Minibinder variants against a bacterial thioredoxin-dependent peroxiredoxin

The starting design is a three-helix minibinder of 63 residues, modelled against a bacterial thioredoxin-dependent peroxiredoxin. All structures and binding effects here are computed rather than measured, and they may be mistaken.

Target sequence: MLKPGTPAPDFTATLDDGSTFRLADCRGQKNVVLYFYPKDFTPGCTAEACSFRDNYSAIAAHDAIIIGVSGDSADRHASFREKHALPFPLIPDPDGKLRELYDAKGWIPWMPPRVTYVIDKEGVIRAALRHDFRVTAHVPEVLEALEKFAPRTGSSAPTAFG

Starting design: SPVREEDELRIEFVELLYKHRHNPEAMRLLEKYYERGDANALNARRQVEILREAIDDVRRRFE

This is the structural model for those sequences.
Amino acid sequence: MLKPGTPAPDFTATLDDGSTFRLADCRGQKNVVLYFYPKDFTPGCTAEACSFRDNYSAIAAHDAIIIGVSGDSADRHASFREKHALPFPLIPDPDGKLRELYDAKGWIPWMPPRVTYVIDKEGVIRAALRHDFRVTAHVPEVLEALEKFAPRTGSSAPTAFG
Amino acid sequence: SPVREEDELRIEFVELLYKHRHNPEAMRLLEKYYERGDANALNARRQVEILREAIDDVRRRFE
């Protein structure tokens, strides 16, 4: 796994809706929760995604976005998002290139690692989590990591950003 | 404590994967247990039971 304190590798990816995501566009704008999971529609992956969905507002309060990654196609991702009302995009990674870039490609084909990275607004990895079995442990640990460096938006003053 | 035991069982399961990585029969058995654990993703007690069964079964058959 990539270590906290190192730069998150830059990438550009097509989201499940066909739009383009560039990690570099988040510099100075958003913290990024990038999580890798084995496969759409399995019970564990569904539980993990629903845990992120159910805590979406709490994560967003730290000025963070969530992006999920698996080897499933864009169409399968779109169906998974629709079925479970996921409020965050999914990246198709069928050749595992994004997993490899983030050192999240395990040596066992049937057990792709469940890995979550928390990336700050400077593009630095602030947390790297792996829980292959405790699939709902990712979200509380993401929130704990965000609390350390990304204070909740609750300033009394409105900002130019919105 | 139950939380400490659970973490130790998960570590041990991963160690068995590495130890038996060149034994296809052992790896197939571990895969079946992994799939059972995934099917019980929201039931922590059942996951601990499955991990304990997996470790005991693999050791009995291959060690």

The binder's Leu17, Tyr18, Arg21, Met27, Glu31 and Tyr34 gather around a hydrophobic target loop bearing Trp107, Ile108, Trp110 and Met111. On a second target loop, Phe133 meets binder Arg10, Phe13, Tyr34, Gln47 and Leu51, while Arg134 forms salt bridges with binder Glu6 and Asp7. Binder Asp38 engages target Gly44 and Arg114, and binder Leu42 rests on target Ala47.

Every mutation is made in the binder, and each design is compared with its parent, the best design up to that point.

1. Problem: What does valine in place of Met27 do to predicted affinity? Solution: It reduces it sharply. Methionine lies against target Trp107, and with valine the binder cannot be placed reliably. A short, branched side chain probably fails to reach the ring, and it also suits a helix less well.

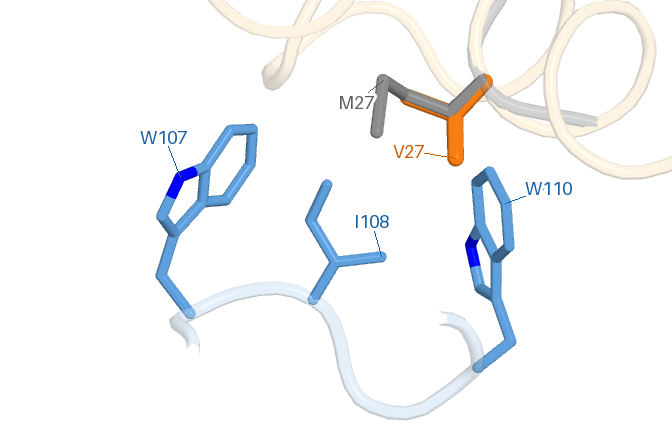
Valine (orange) in place of Met27 (gray), overlaid on the parent's pose, with target Trp107, Ile108 and Trp110 in blue. In every panel, a dashed line is a polar contact in that particular model; only those that persist from model to model count as bonds in the text.

2. Problem: With glutamate in place of Leu17, is predicted binding stronger or weaker? Solution: Weaker. Leucine nestles among target Trp107, Ile108, Trp110 and Met111. The new design's position is uncertain, but burying a charge in this greasy patch is likely to be costly.

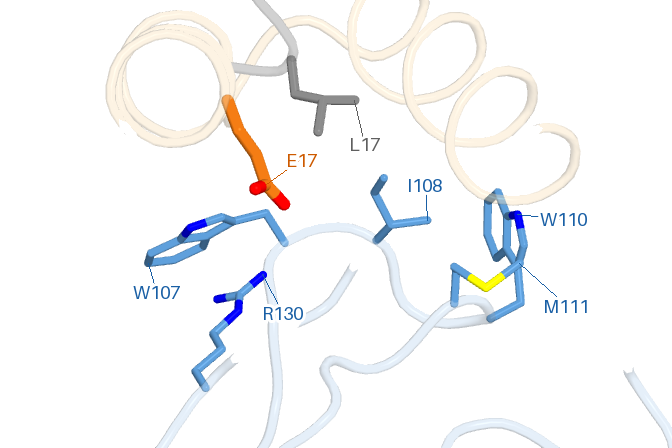
Glutamate in place of Leu17, with target Trp107, Ile108, Trp110, Met111 and Arg130.

3. Problem: Classify histidine in place of Ala39 as affinity-enhancing, affinity-reducing or neutral. Solution: Affinity-reducing, by prediction. Alanine only grazes target Pro43, and the histidine design yields no dependable complex. There may be too little room for a ring, though so faint a contact explains little.

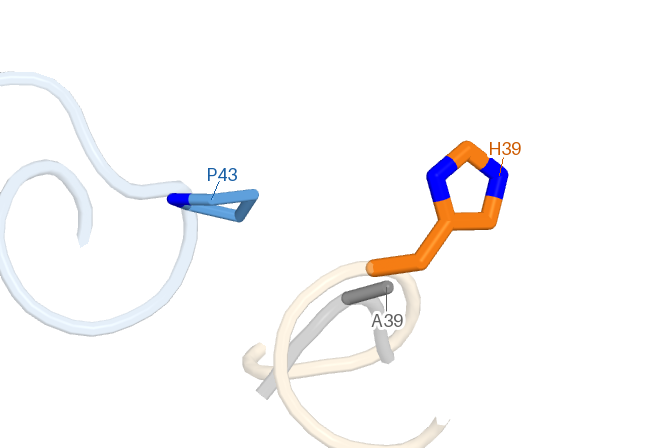
Histidine in place of Ala39, overlaid on the parent's pose, with target Pro43.

4. Problem: How does alanine in place of Glu6 alter the interaction with the target? Solution: The modelled interaction is diminished. Glutamate forms a salt bridge with target Arg134, whereas the alanine design has no clear placement. Alanine may be too small to offer that arginine any useful contact in exchange.

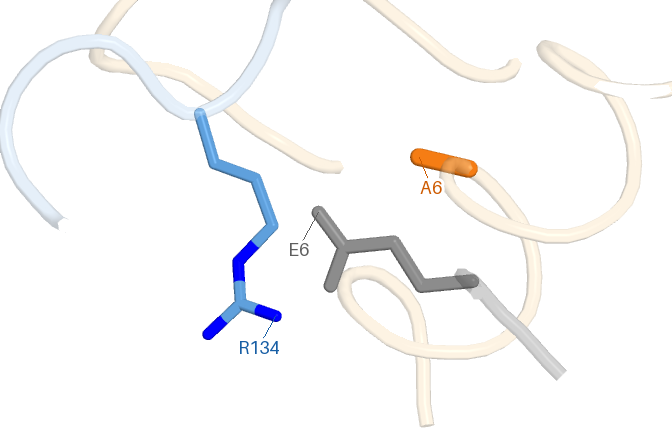
Alanine in place of Glu6, with target Arg134.

5. Problem: You need a binder at least as good as the parent. Does alanine in place of Glu31 clear that bar? Solution: No, it is predicted to fall short. Glutamate lies along target Trp110, and after the mutation the binding arrangement is uncertain. A methyl group presumably cannot cover the ring as a longer side chain does.

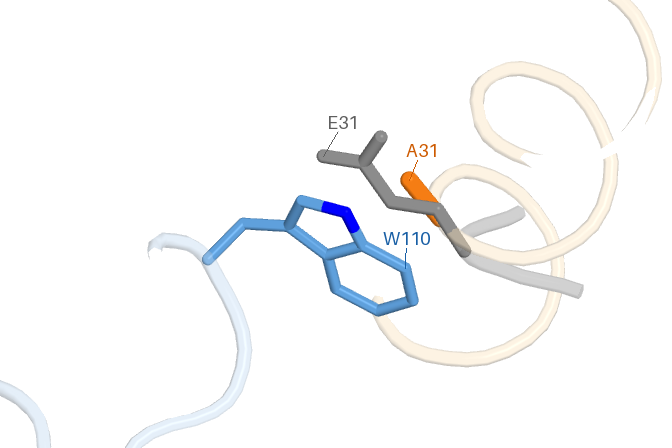
Alanine in place of Glu31, with target Trp110.

6. Problem: Do valine in place of Glu31 and phenylalanine in place of Ala39 make a better binder? Solution: No, the prediction is a much worse one. The original residues touch target Trp110 and, faintly, Pro43, while their replacements cannot be located with confidence. Lost reach at 31 and crowding at 39 are both plausible, but their shares cannot be separated.

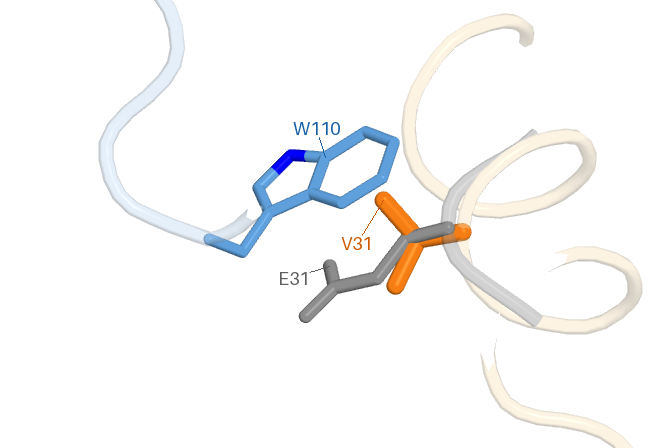
Valine in place of Glu31, overlaid on the parent's pose, with target Trp110.

7. Problem: What do aspartate in place of Glu6 and asparagine in place of Glu31 do to affinity? Solution: They are predicted to reduce it greatly. The glutamates reach target Arg134 and Trp110 respectively, and no trustworthy complex emerges for this design. Both replacements are shorter and less favorable in a helix, so either or both could be responsible.

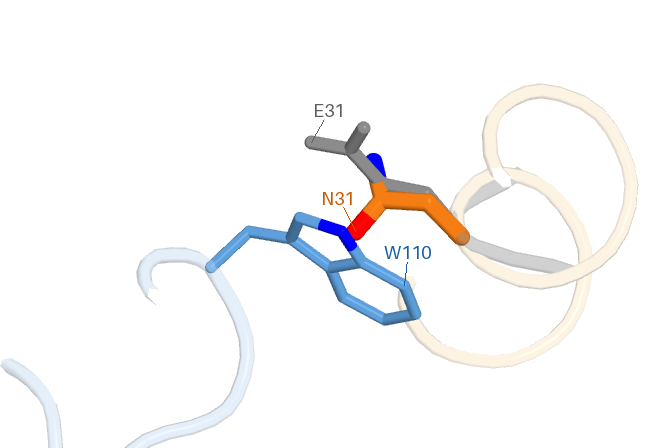
Asparagine in place of Glu31, overlaid on the parent's pose, with target Trp110.

8. Problem: With arginine in place of Val14, is predicted binding stronger or weaker? Solution: Much stronger. Valine makes no lasting contact with the target, whereas arginine reaches target Asp132 and forms a salt bridge. That pairing appears to outweigh the nearby positive charge of target Arg130. Arg14 is carried forward, and this design replaces the starting one as the parent.

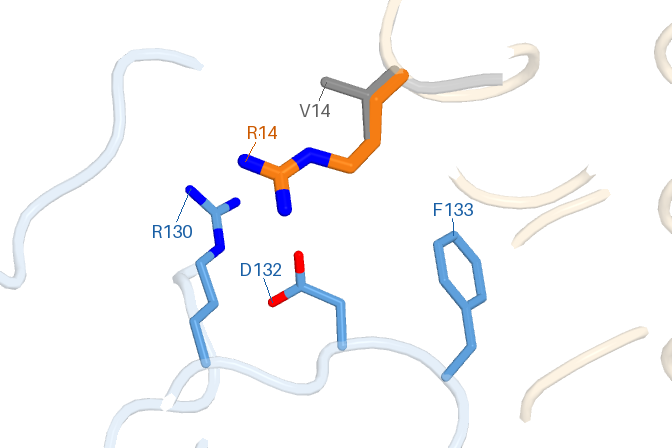
Arginine in place of Val14, with target Arg130, Asp132 and Phe133.

9. Problem: Is glutamine in place of Asp7, together with phenylalanine in place of Asp38, affinity-enhancing, affinity-reducing or neutral? Solution: Strongly affinity-reducing, as computed. In the parent, Asp7 pairs with target Arg134, while Asp38 pairs with target Arg114 and hydrogen-bonds to the backbone of target Gly44. The new design has no reliable placement. Removing both charges probably sacrifices these links, though neither mutation can be blamed alone.

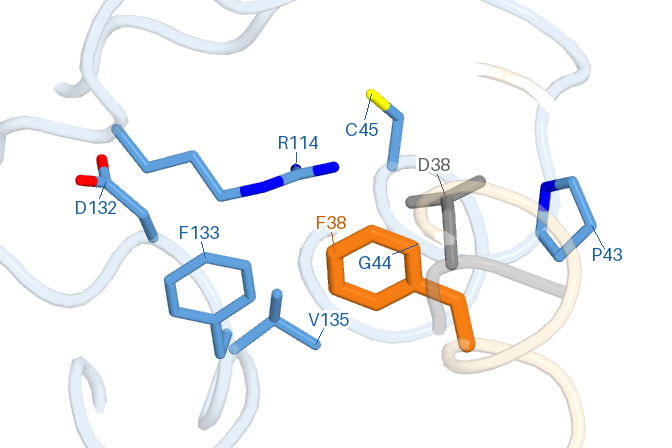
Phenylalanine in place of Asp38, with target Pro43, Gly44, Cys45, Arg114, Asp132, Phe133 and Val135.

10. Problem: How does glutamate in place of Arg10 alter the interaction? Solution: The predicted interaction is greatly enhanced. Arginine touches target Phe133 and Arg134, bringing two positive charges together. Glutamate fits against target His131, Asp132 and Phe133 and hydrogen-bonds to the backbone of Asp132, Phe133 and Arg134. Binder Asp7 also gains a hydrogen bond to target His131, while binder Phe13 and Gln47 settle against target Met111 and Phe133 respectively. The backbone bonds and relief from repulsion likely outweigh having the acidic Asp132 of the target close by. Glu10 joins the parent.

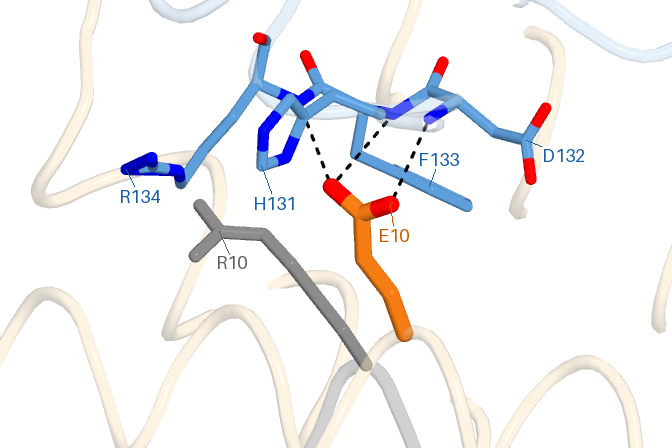
Glutamate in place of Arg10, with target His131, Asp132, Phe133 and Arg134.

11. Problem: Is the design with valine in place of Phe13 at least as good as the parent? Solution: No, its predicted binding falls short. Phenylalanine spans target Met111 and Phe133, but valine reaches only Phe133. The smaller side chain probably leaves a gap between the two target loops.

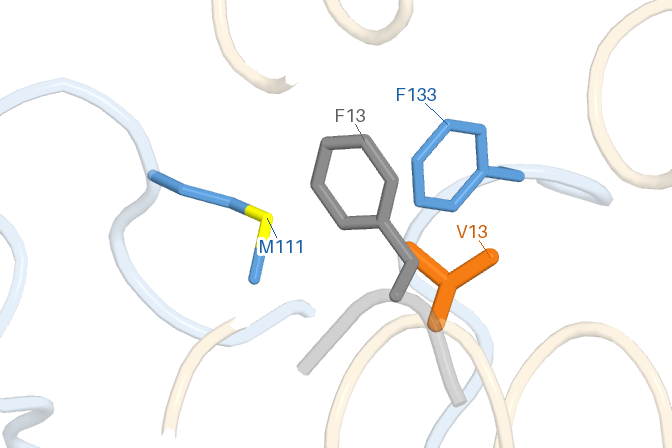
Valine in place of Phe13, with target Met111 and Phe133.

12. Problem: Do glutamate in place of Val3 and valine in place of Glu6 make a better binder? Solution: Yes, they are predicted to. Both positions stay in contact with target Arg134. Position 6 gives up its salt bridge, Glu3 gains a backbone hydrogen bond with that arginine, and binder Glu10 loses its bond to the arginine's backbone. The new arrangement may cradle Arg134 better, but the credit belongs to the pair. Both mutations are carried forward.

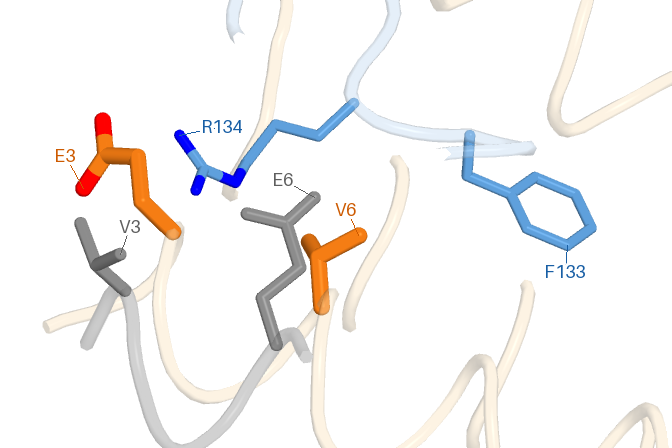
Glutamate in place of Val3 and valine in place of Glu6, with target Phe133 and Arg134.

13. Problem: What does tyrosine in place of Leu17 do to computed affinity? Solution: It reduces it. Leucine touches target Trp107, Ile108, Trp110 and Met111, while tyrosine keeps only Ile108 and Trp110. Binder Met27 also loses touch with target Trp107. The large, rigid ring seems to disturb the fit around this loop.

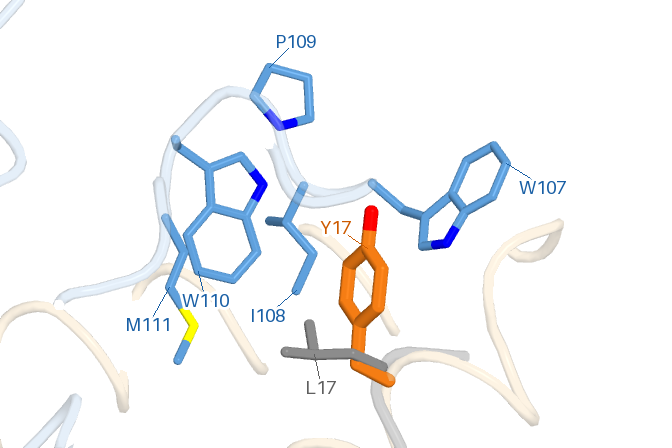
Tyrosine in place of Leu17, with target Trp107, Ile108, Pro109, Trp110 and Met111.

14. Problem: With asparagine in place of Glu10, is binding expected to be stronger or weaker? Solution: Weaker. Asparagine hydrogen-bonds to both the backbone and side chain of target Asp132 and still touches Phe133. However, glutamate's bond to the Phe133 backbone and its contact with target His131 disappear, as does the bond from binder Asp7 to that histidine. A longer, charged side chain probably serves this loop's backbone better than a short, neutral amide.

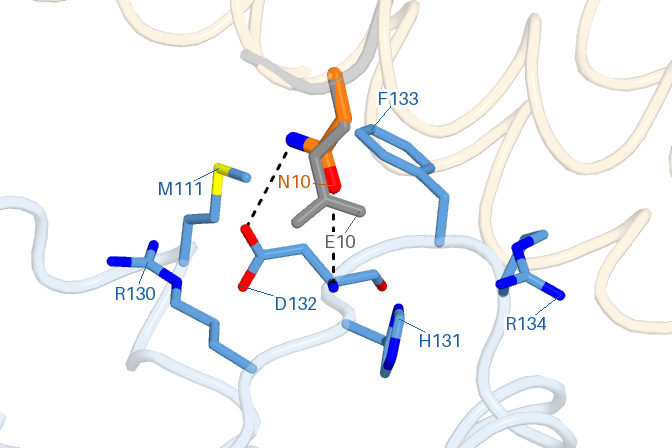
Asparagine in place of Glu10, with target Met111 and Arg130 through Arg134.

15. Problem: Classify alanine in place of Leu17, combined with lysine in place of Glu31, as affinity-enhancing, affinity-reducing or neutral. Solution: About neutral, by prediction. Of leucine's contacts, alanine keeps only target Trp107, while lysine lies along target Trp110 as glutamate does. Binder Phe13, Met27 and Leu30 now also meet Trp110, which may offset the loss. The parent is retained.

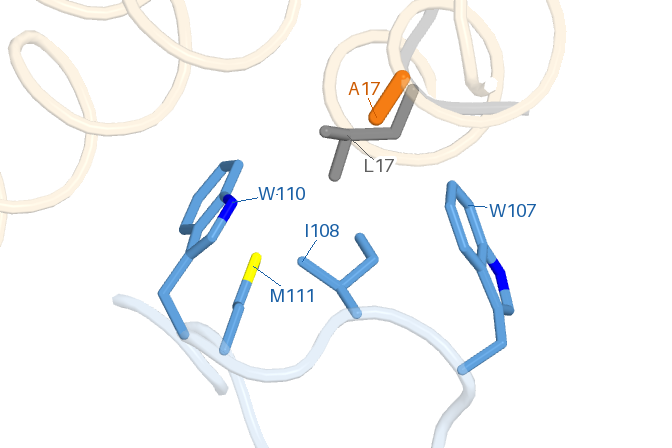
Alanine in place of Leu17, with target Trp107, Ile108, Trp110 and Met111.

16. Problem: How do tryptophan in place of Val6 and lysine in place of Gln47 alter the interaction? Solution: The modelled interaction is greatly diminished. Tryptophan touches target Phe133 as well as Arg134, and lysine preserves glutamine's contact with Phe133 and the hydrogen bond to its backbone. Binder Glu3 loses its backbone bond with target Arg134, binder Glu10 regains one, and binder Ala41 meets target Pro43. These contacts do not explain so large a drop. Bulk at 6, positive charge at 47 or both may be at fault.

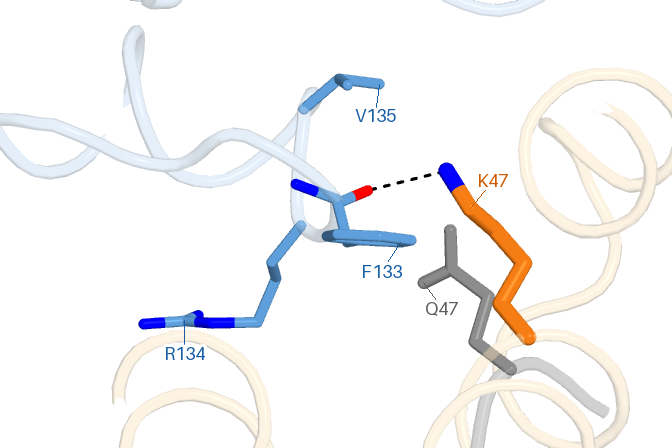
Lysine in place of Gln47, with target Phe133, Arg134 and Val135.

17. Problem: Does lysine in place of Glu31, on its own, give a binder at least as good as the parent? Solution: Yes, it roughly matches it in predicted binding. Both side chains rest against target Trp110, which suggests that their length matters more than the sign of their charge. The parent keeps Glu31.

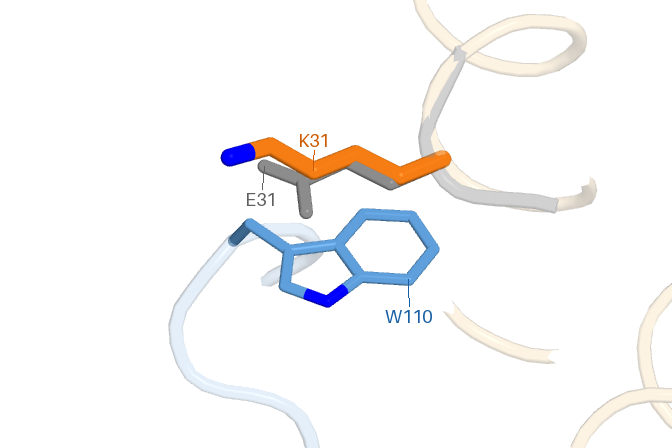
Lysine in place of Glu31, with target Trp110.

18. Problem: Does alanine in place of Leu17, on its own, make a better binder? Solution: No, it is predicted to be about the same. Alanine stays against target Trp107 but loses Ile108, Trp110 and Met111. Meanwhile binder Phe13 and Met27 reach target Trp110, and binder Arg14 reaches target Met111. Neighbors apparently compensate for a small nonpolar residue here. The parent keeps Leu17.

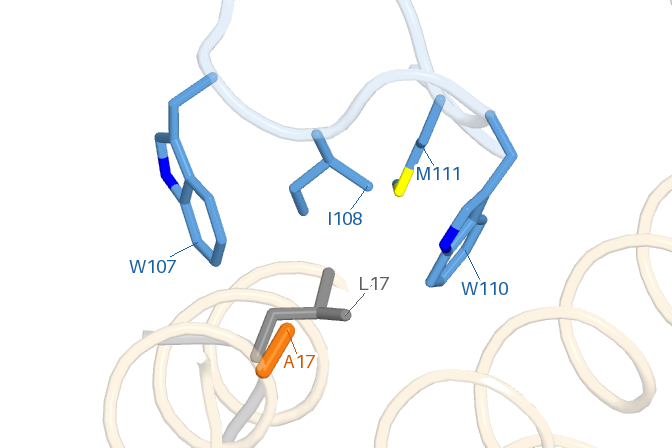
Alanine in place of Leu17, with target Trp107, Ile108, Trp110 and Met111.

The best overall is design 12, which carries Glu3, Val6, Glu10 and Arg14. Its interface is modelled with confidence, and it is predicted to bind far better than the starting design.

Final design: SPEREVDELEIEFRELLYKHRHNPEAMRLLEKYYERGDANALNARRQVEILREAIDDVRRRFE

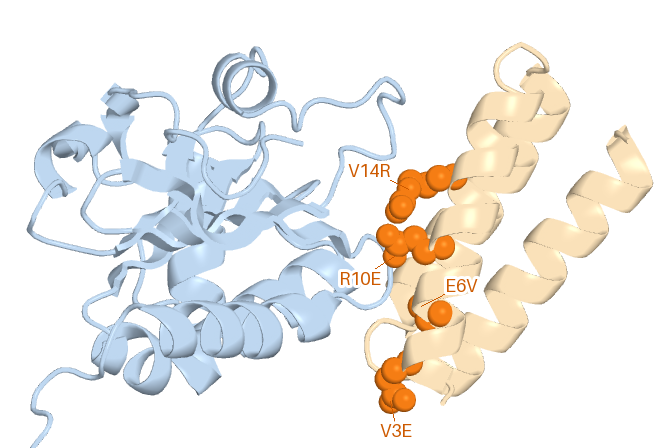
The whole final complex, with the target pale blue, the binder pale orange and the side chains that differ from the start as orange spheres.

The predictions favor a binder that complements the target loop from His131 to Arg134. The largest gains come from glutamate at binder position 10, which bonds to the loop's backbone, and arginine at 14, which pairs with target Asp132. Around target Arg134, binder Glu3 and Val6 are favored as a pair. The best design also keeps the salt bridges of its Asp7 and Asp38 and the hydrogen bond of its Gln47, although none of these is tested alone.

Toward the target's hydrophobic loop, the predictions favor phenylalanine at binder position 13, methionine at 27, leucine or alanine at 17, and a long side chain at 31, where glutamate and lysine serve about equally.

Among single changes to the binder, they count against alanine at 6 or 31, arginine or asparagine at 10, valine at 13, 14 or 27, glutamate or tyrosine at 17, and histidine at 39. Among pairs, they count heavily against Val31 with Phe39, Asp6 with Asn31, Gln7 with Phe38, and Trp6 with Lys47.